Engineer: A tryptophan sits in a loop of this site, just ahead of a helix that begins with proline. The target is a PadR family transcriptional regulator from a Gemmatimonadota bacterium, and the design is a 63-residue minibinder.

Target sequence: MTRPASMKTNWFHILLAVADAPLHGYGIRQEVAERTGGTVTLWPGVLYRSLKALMELGWIRESDPPDDAPADARRRRFYAVTPSGLEALGREAGRMNAYLQAARDKGVPFRHV

Starting binder: PFSVEEAREILEEFFEEDDLGGPSFGEEDVEAFLEFLNAGDDDDDEADAEFIAELRAYIRRRA

Predicted starting complex, target first:
Amino acid sequence: MTRPASMKTNWFHILLAVADAPLHGYGIRQEVAERTGGTVTLWPGVLYRSLKALMELGWIRESDPPDDAPADARRRRFYAVTPSGLEALGREAGRMNAYLQAARDKGVPFRHV
Amino acid sequence: PFSVEEAREILEEFFEEDDLGGPSFGEEDVEAFLEFLNAGDDDDDEADAEFIAELRAYIRRRA
């Protein structure tokens, strides 16, 4: 059985950012930067090319603004994870968890993040 | 490929969020960004960061 290729890191961050609620592009950049402590910054070129690729895969879709979106943000394009995208995200998270367990089993000391 | 409308919307969103009074860019900036969007890869962070920084600096010098 052919194992699927690992997900691009940028794609993982985008899917995770929208996993629980739709976000517009700048919102995705903000969520990722905050969650990673600034170590990952999704600049607009990479971000929007990634969004287009993820839409082509069917892992995200354009969405209406959430009911609690600020008035200024409601004119923006929002993106939501699809069931297929959530499934792909879960598979990648499972792969990461397996790698983490392997490192733990070999006695690798985990460093702070 | 990206359209002119998509490129303009992206620039408006990112410059508006970073500026107090909104972005001060014109049609030539949108066209430059559009060409950059359609030419790049979805995993070339260094080129993207450099382009955005240069575009922002250029716009500020013009203002």

Analyst: That tryptophan is the target's W43, and its surroundings include Y26, Y48 and several arginines. All structures and binding outcomes here are computed, not measured.

Engineer: The first candidate is A49→R/I52→M, in binder helix 3. Both original residues touch target W43, and I52 also meets P44. What happens?

Analyst: The pair is expected to enhance affinity and becomes the parent, the design that further mutations build on. R49 and M52 keep the same partners. Longer, flexible side chains may cover the tryptophan better, though neither can be credited alone.

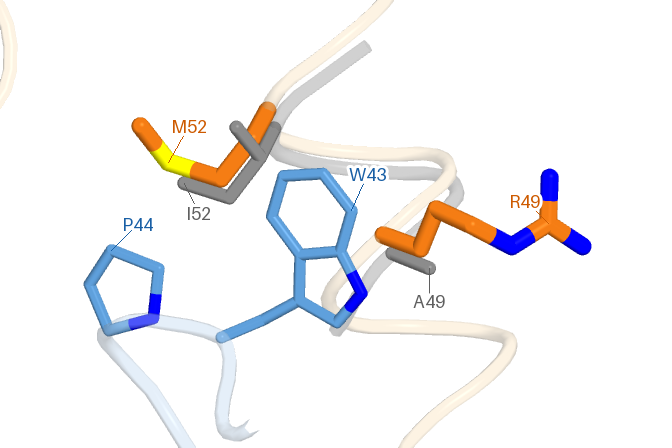
A49→R/I52→M beside target W43 and P44, with old side chains gray, new ones orange and target residues blue. In every panel, a dashed line is a polar contact in that particular model; some don't hold up in repeat predictions, and the text doesn't count them.

Engineer: What about F2→L/F14→K? The binder's F2, in the opening loop, lies against target Y48, R49 and K52. F14, in helix 1, nestles among G25, Y26, R29, P44, L47 and Y48.

Analyst: Affinity is expected to fall sharply. No reliable bound arrangement emerges. Lysine plausibly suffers in a largely hydrophobic pocket beside an arginine, but the loss of F2 may contribute.

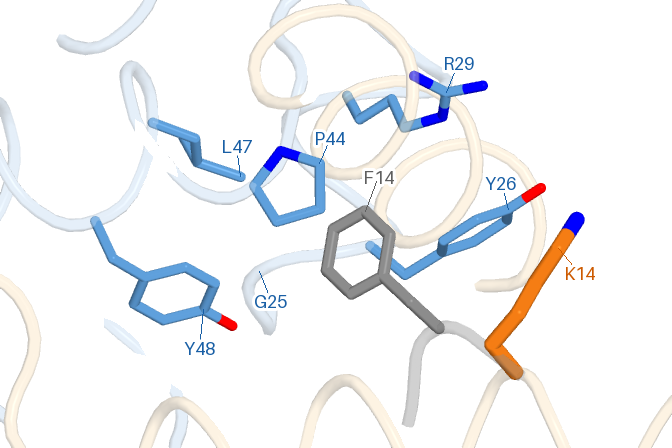
F14→K overlaid on the parent's pose, among target G25, Y26, R29, P44, L47 and Y48.

Engineer: And F14→Y/D43→N? F14 fills that pocket, while the binder's loop residue D43 only grazes target N10 and V46.

Analyst: This is expected to reduce affinity greatly, and the binder's placement is uncertain. The pocket may not accommodate an added hydroxyl, although D43 loses its charge at the same time.

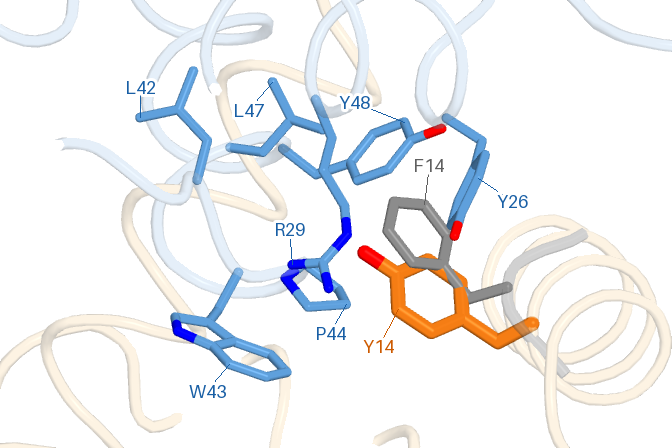
F14→Y overlaid on the parent's pose, near target Y26, R29, W43, P44, L47 and Y48.

Engineer: Take E9→D/D41→E. In binder helix 1, E9 forms a salt bridge with target R77, and the loop backbone at D41 hydrogen-bonds to target R49.

Analyst: Expected affinity is about the same, so the parent stays. Both interactions survive, though binder F14 loses touch with L47. Retaining the charges seems sufficient here.

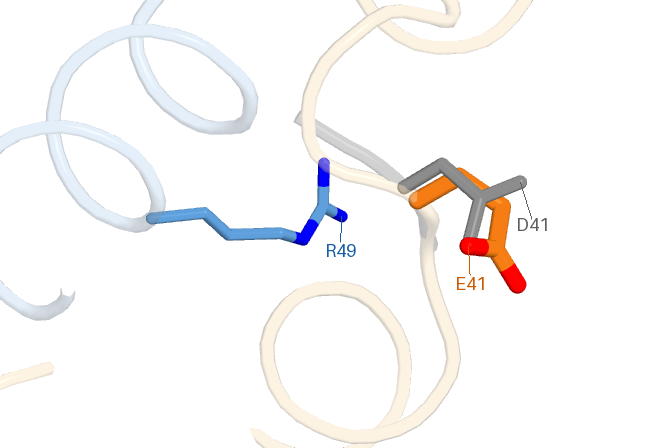
D41→E next to target R49.

Engineer: How does D48→S/M52→R fare? Binder D48, in helix 3, touches target W43, G45 and V46 and hydrogen-bonds to the backbone of the latter two. M52 covers W43 and P44.

Analyst: A large reduction in affinity is expected, with no dependable model of the complex. Aspartate suits the exposed backbone NH groups at the start of a helix, and serine is shorter and uncharged. Arginine also brings charge to a hydrophobic patch, so either could be responsible.

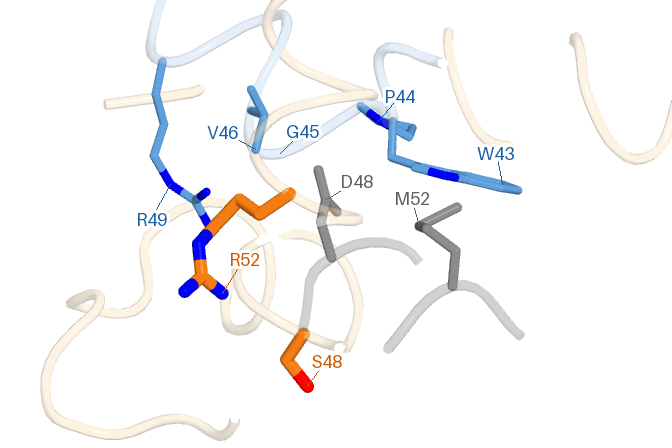
D48→S/M52→R overlaid on the parent's pose, by target W43, P44, G45, V46 and R49.

Engineer: Next is A39→T/D45→N. A39, in binder helix 2, has no consistent target contact. D45, in helix 3, brushes target N10, T41, W43 and V46.

Analyst: These mutations are expected to enhance affinity, and both enter the parent. N45 hydrogen-bonds to the backbone of T41 and W43 and rests against V46, while T39 still has no steady partner. The binder's E16–R75 salt bridge and F33–P44 contact drop out. Asparagine can donate hydrogen bonds where aspartate cannot, a likely explanation that this pairing doesn't isolate.

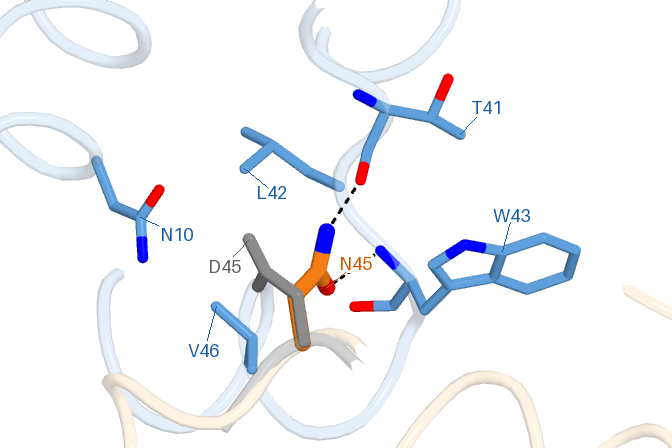
D45→N near target N10, T41, L42, W43 and V46.

Engineer: Consider F2→V/F14→Y, replacing the phenylalanine against target Y48, R49 and K52 and the one in the pocket.

Analyst: Affinity is expected to be much reduced. V2 makes no lasting contact. Y14 keeps Y26, R29 and P44 but trades L47 and Y48 for W43, and binder E13 loses its bond to the G25 backbone. Valine may be too short, and tyrosine appears to sit differently.

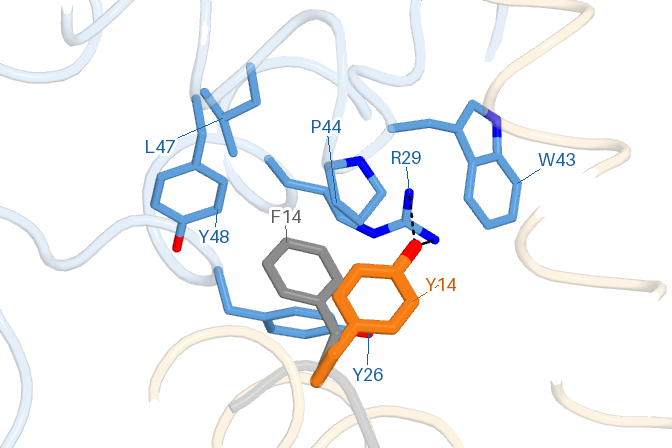
F14→Y among target Y26, R29, W43, P44, L47 and Y48.

Engineer: What of L37→N/N45→Q? The backbone of L37, in binder helix 2, bonds to target R49, and N45 bonds to the T41 and W43 backbone.

Analyst: The expected result is a steep drop in affinity. N37 still hydrogen-bonds to R49, but Q45 retains only its V46 contact. Binder F36 loses its bond to R49, and D42 its links to K8 and N10, although E16 regains R75. Glutamine may be too long for the backbone bonds, and removing leucine may unsettle helix 2.

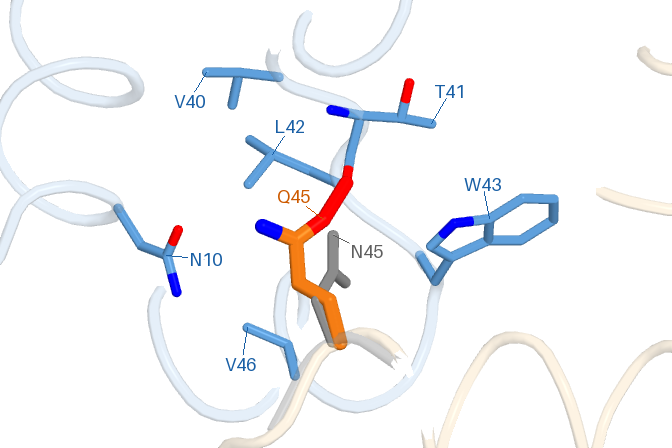
N45→Q near target N10, T41, L42, W43 and V46.

Engineer: Then E13→W/M52→L. E13, in binder helix 1, hydrogen-bonds to target H24, Y48 and the backbone of G25 and Y26, and touches R76. M52 lies on W43 and P44.

Analyst: This candidate is expected to reduce affinity severely, and its position on the target is unresolved. Bulky tryptophan cannot reproduce the carboxylate's bonds, making it a likelier cause than the conservative leucine.

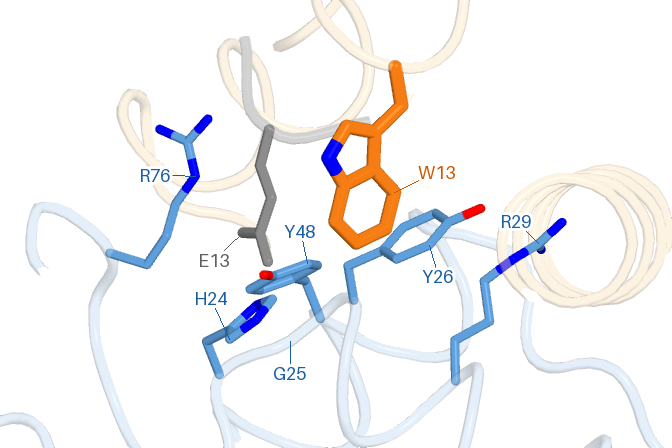
E13→W overlaid on the parent's pose, near target H24, G25, Y26, Y48 and R76.

Engineer: Suppose it's E9→W/F14→I, replacing the binder's salt bridge partner for R77 and its pocket phenylalanine.

Analyst: Much lower affinity is expected. W9 leans on Y48 and R77 without the salt bridge, and I14 reaches only P44. Binder E13 also slips off the G25 and Y26 backbone. Hydrophobicity alone seems insufficient at 14, where a flat ring may help seat its neighbor.

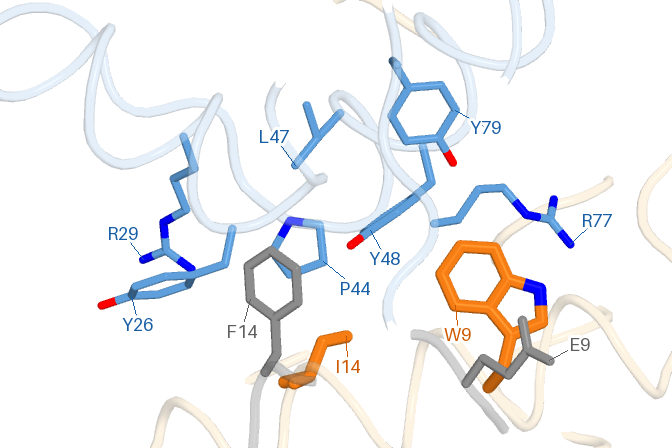
E9→W/F14→I by target Y26, R29, P44, L47, Y48 and R77.

Engineer: And E6→D/M52→D? E6, in binder helix 1, pairs with target K52, while the binder's M52 contacts W43 and P44.

Analyst: They are expected to reduce affinity. D6 switches to R77, D52 touches W43 but not P44, and binder N45 loses its bond to W43. Small gains elsewhere, including a backbone bond from D42 to target S50, don't compensate. A short acid is probably poor cover for those rings.

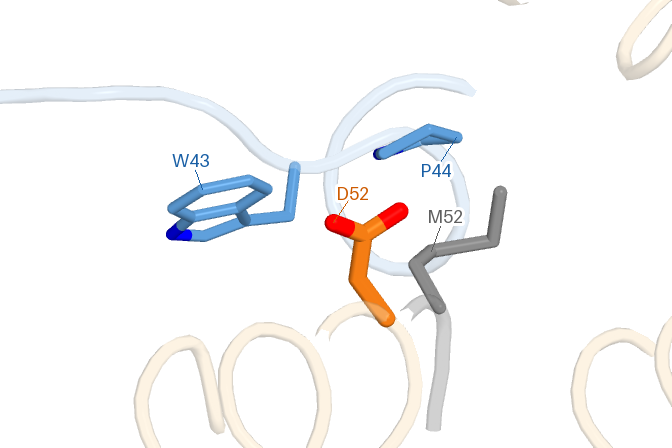
M52→D beside target W43 and P44.

Engineer: What follows from E13→V/L37→F? E13 holds the hydrogen-bond network around target H24 and Y48, and L37 bonds to R49 through its backbone.

Analyst: Expected affinity falls a long way, and no convincing complex forms in the prediction. Valine's side chain cannot hydrogen-bond, which probably matters at 13, though the larger residue at 37 could also interfere.

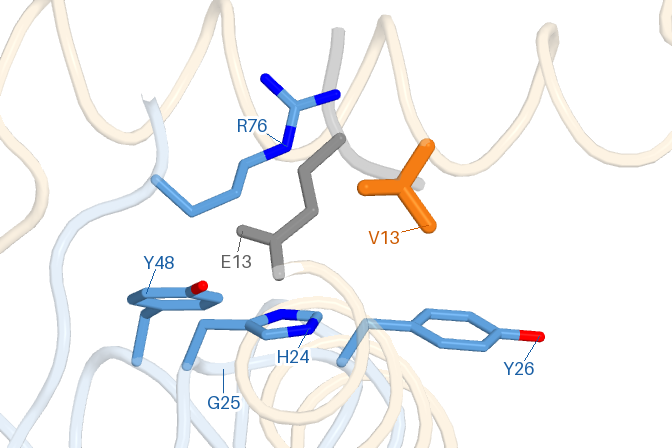
E13→V overlaid on the parent's pose, near target H24, G25, Y26, Y48 and R76.

Engineer: Now E17→M/R49→M. Binder E17, in helix 1, rests against target Y26, and binder R49 against W43.

Analyst: No real change in affinity is expected, and the parent is retained. Each methionine keeps the same aromatic partner, and E16 regains R75. These positions seem to use the side chain's nonpolar stretch more than its charge.

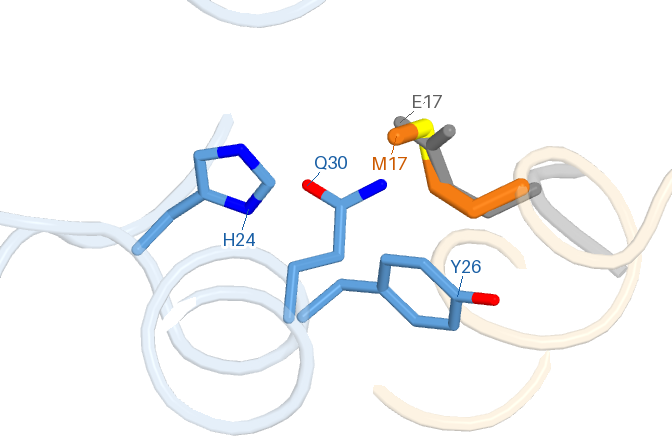
E17→M near target H24, Y26 and Q30.

Engineer: How about D41→E/D44→P in the binder's loop? The D41 backbone bonds to target R49, and D44 just skims V46.

Analyst: Together they are expected to reduce affinity substantially. Both residues keep their contacts, F14 loses L47, and E16 and F33 regain theirs, which explains little. Since D41→E was tolerated alongside E9→D, suspicion falls on proline restricting the loop.

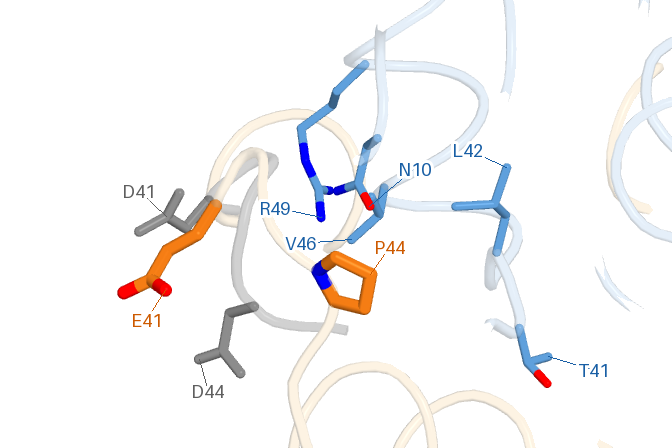
D41→E/D44→P near target N10, T41, L42, V46 and R49.

Engineer: Take E13→N/E17→D, shortening the binder's network-forming glutamate and the one against target Y26.

Analyst: A reduction in affinity is expected. N13 bonds to R76 but gives up the original network. D17 keeps Y26 and adds a salt bridge to R76, while F14 shifts from L47 and Y48 toward W43. The new bonds apparently cannot replace the old ones.

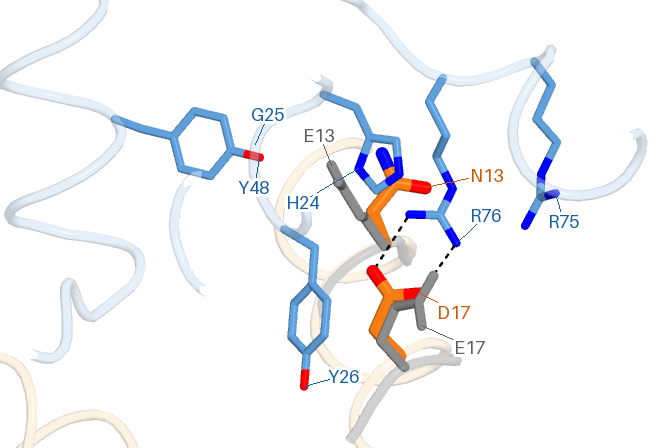
E13→N/E17→D among target H24, G25, Y26, Y48, R75 and R76.

Engineer: What about P1→G/Y58→R? The binder's P1 makes only glancing contact with target K52, and Y58, in helix 3, has no steady partner.

Analyst: Affinity is expected to be enhanced, so this becomes the parent. Neither position gains a contact. Elsewhere, the binder's E16–R75 and F33–P44 interactions return, and D42 loses its bond to N10. Similar shifts accompany poorer candidates, so the contacts don't explain the gain.

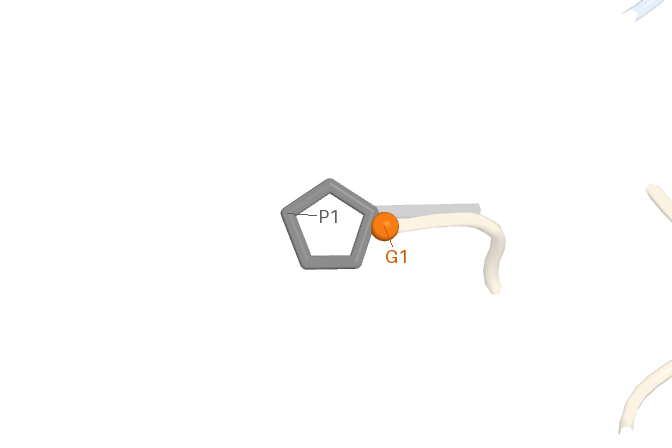
P1→G, with no target residue close enough to be drawn.

Engineer: And F2→Y/I10→A? Binder F2 lies against target Y48, R49 and K52, and I10, in helix 1, also touches Y48.

Analyst: This is expected to reduce affinity heavily. Neither new residue holds a contact, and the binder's E6–K52 salt bridge and L37–R49 bond disappear. F2 and I10 probably form a shared hydrophobic surface for Y48 that also steadies nearby interactions.

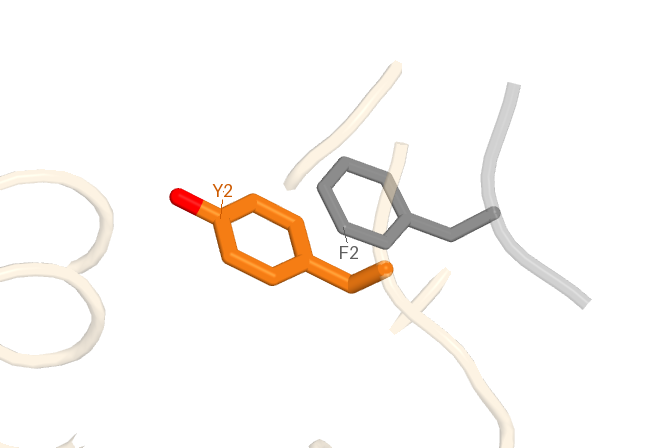
F2→Y with the parent overlaid on the new pose, where no target residue is close enough to be drawn.

Engineer: Consider E13→N/F36→E. E13 bonds to target H24, G25, Y26 and Y48, and the backbone of F36, in binder helix 2, bonds to R49.

Analyst: Reduced affinity is expected. E36 preserves the backbone bond, but N13 merely touches R76. Asparagine again seems to lack glutamate's reach and charge, though losing the ring at 36 may add to the cost.

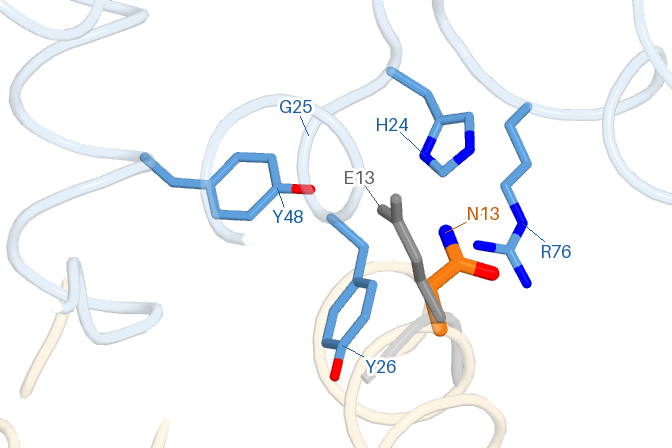
E13→N near target H24, G25, Y26, Y48 and R76.

Engineer: Which design comes out best overall?

Analyst: The one carrying P1→G/A39→T/D45→N/A49→R/I52→M/Y58→R. It is expected to enhance affinity greatly over the start, and its interface is predicted with confidence.

Final binder: GFSVEEAREILEEFFEEDDLGGPSFGEEDVEAFLEFLNTGDDDDNEADREFMAELRARIRRRA

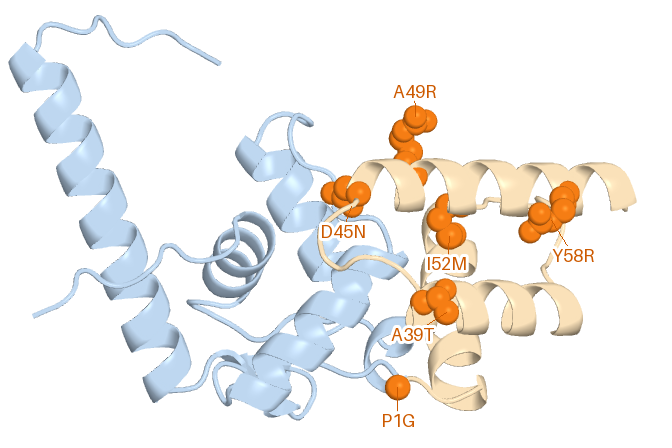
The whole final complex, with the target pale blue, the binder pale orange and side chains that differ from the start shown as orange spheres.

Engineer: So what does this target want from a binder?

Analyst: The predictions favor phenylalanine at binder position 14 for the pocket among target Y26, P44, L47 and Y48, and glutamate at 13 for the hydrogen bonds beside it. F2 and I10 cover Y48. Around target W43, they favor asparagine at 45 and aspartate at 48 for backbone bonds, a long side chain such as arginine or methionine at 49, and methionine at 52. Binder acids at 6, 9, 12, 16, 42 and 43 meet the target's lysines and arginines, while the backbone at 36, 37 and 41 holds target R49.

The predictions argue against replacing F2, E13 or F14, even with close relatives, and against charge at 52, glutamine at 45 or proline at 44. Every mutation came paired with another, so these preferences for single positions remain inferences.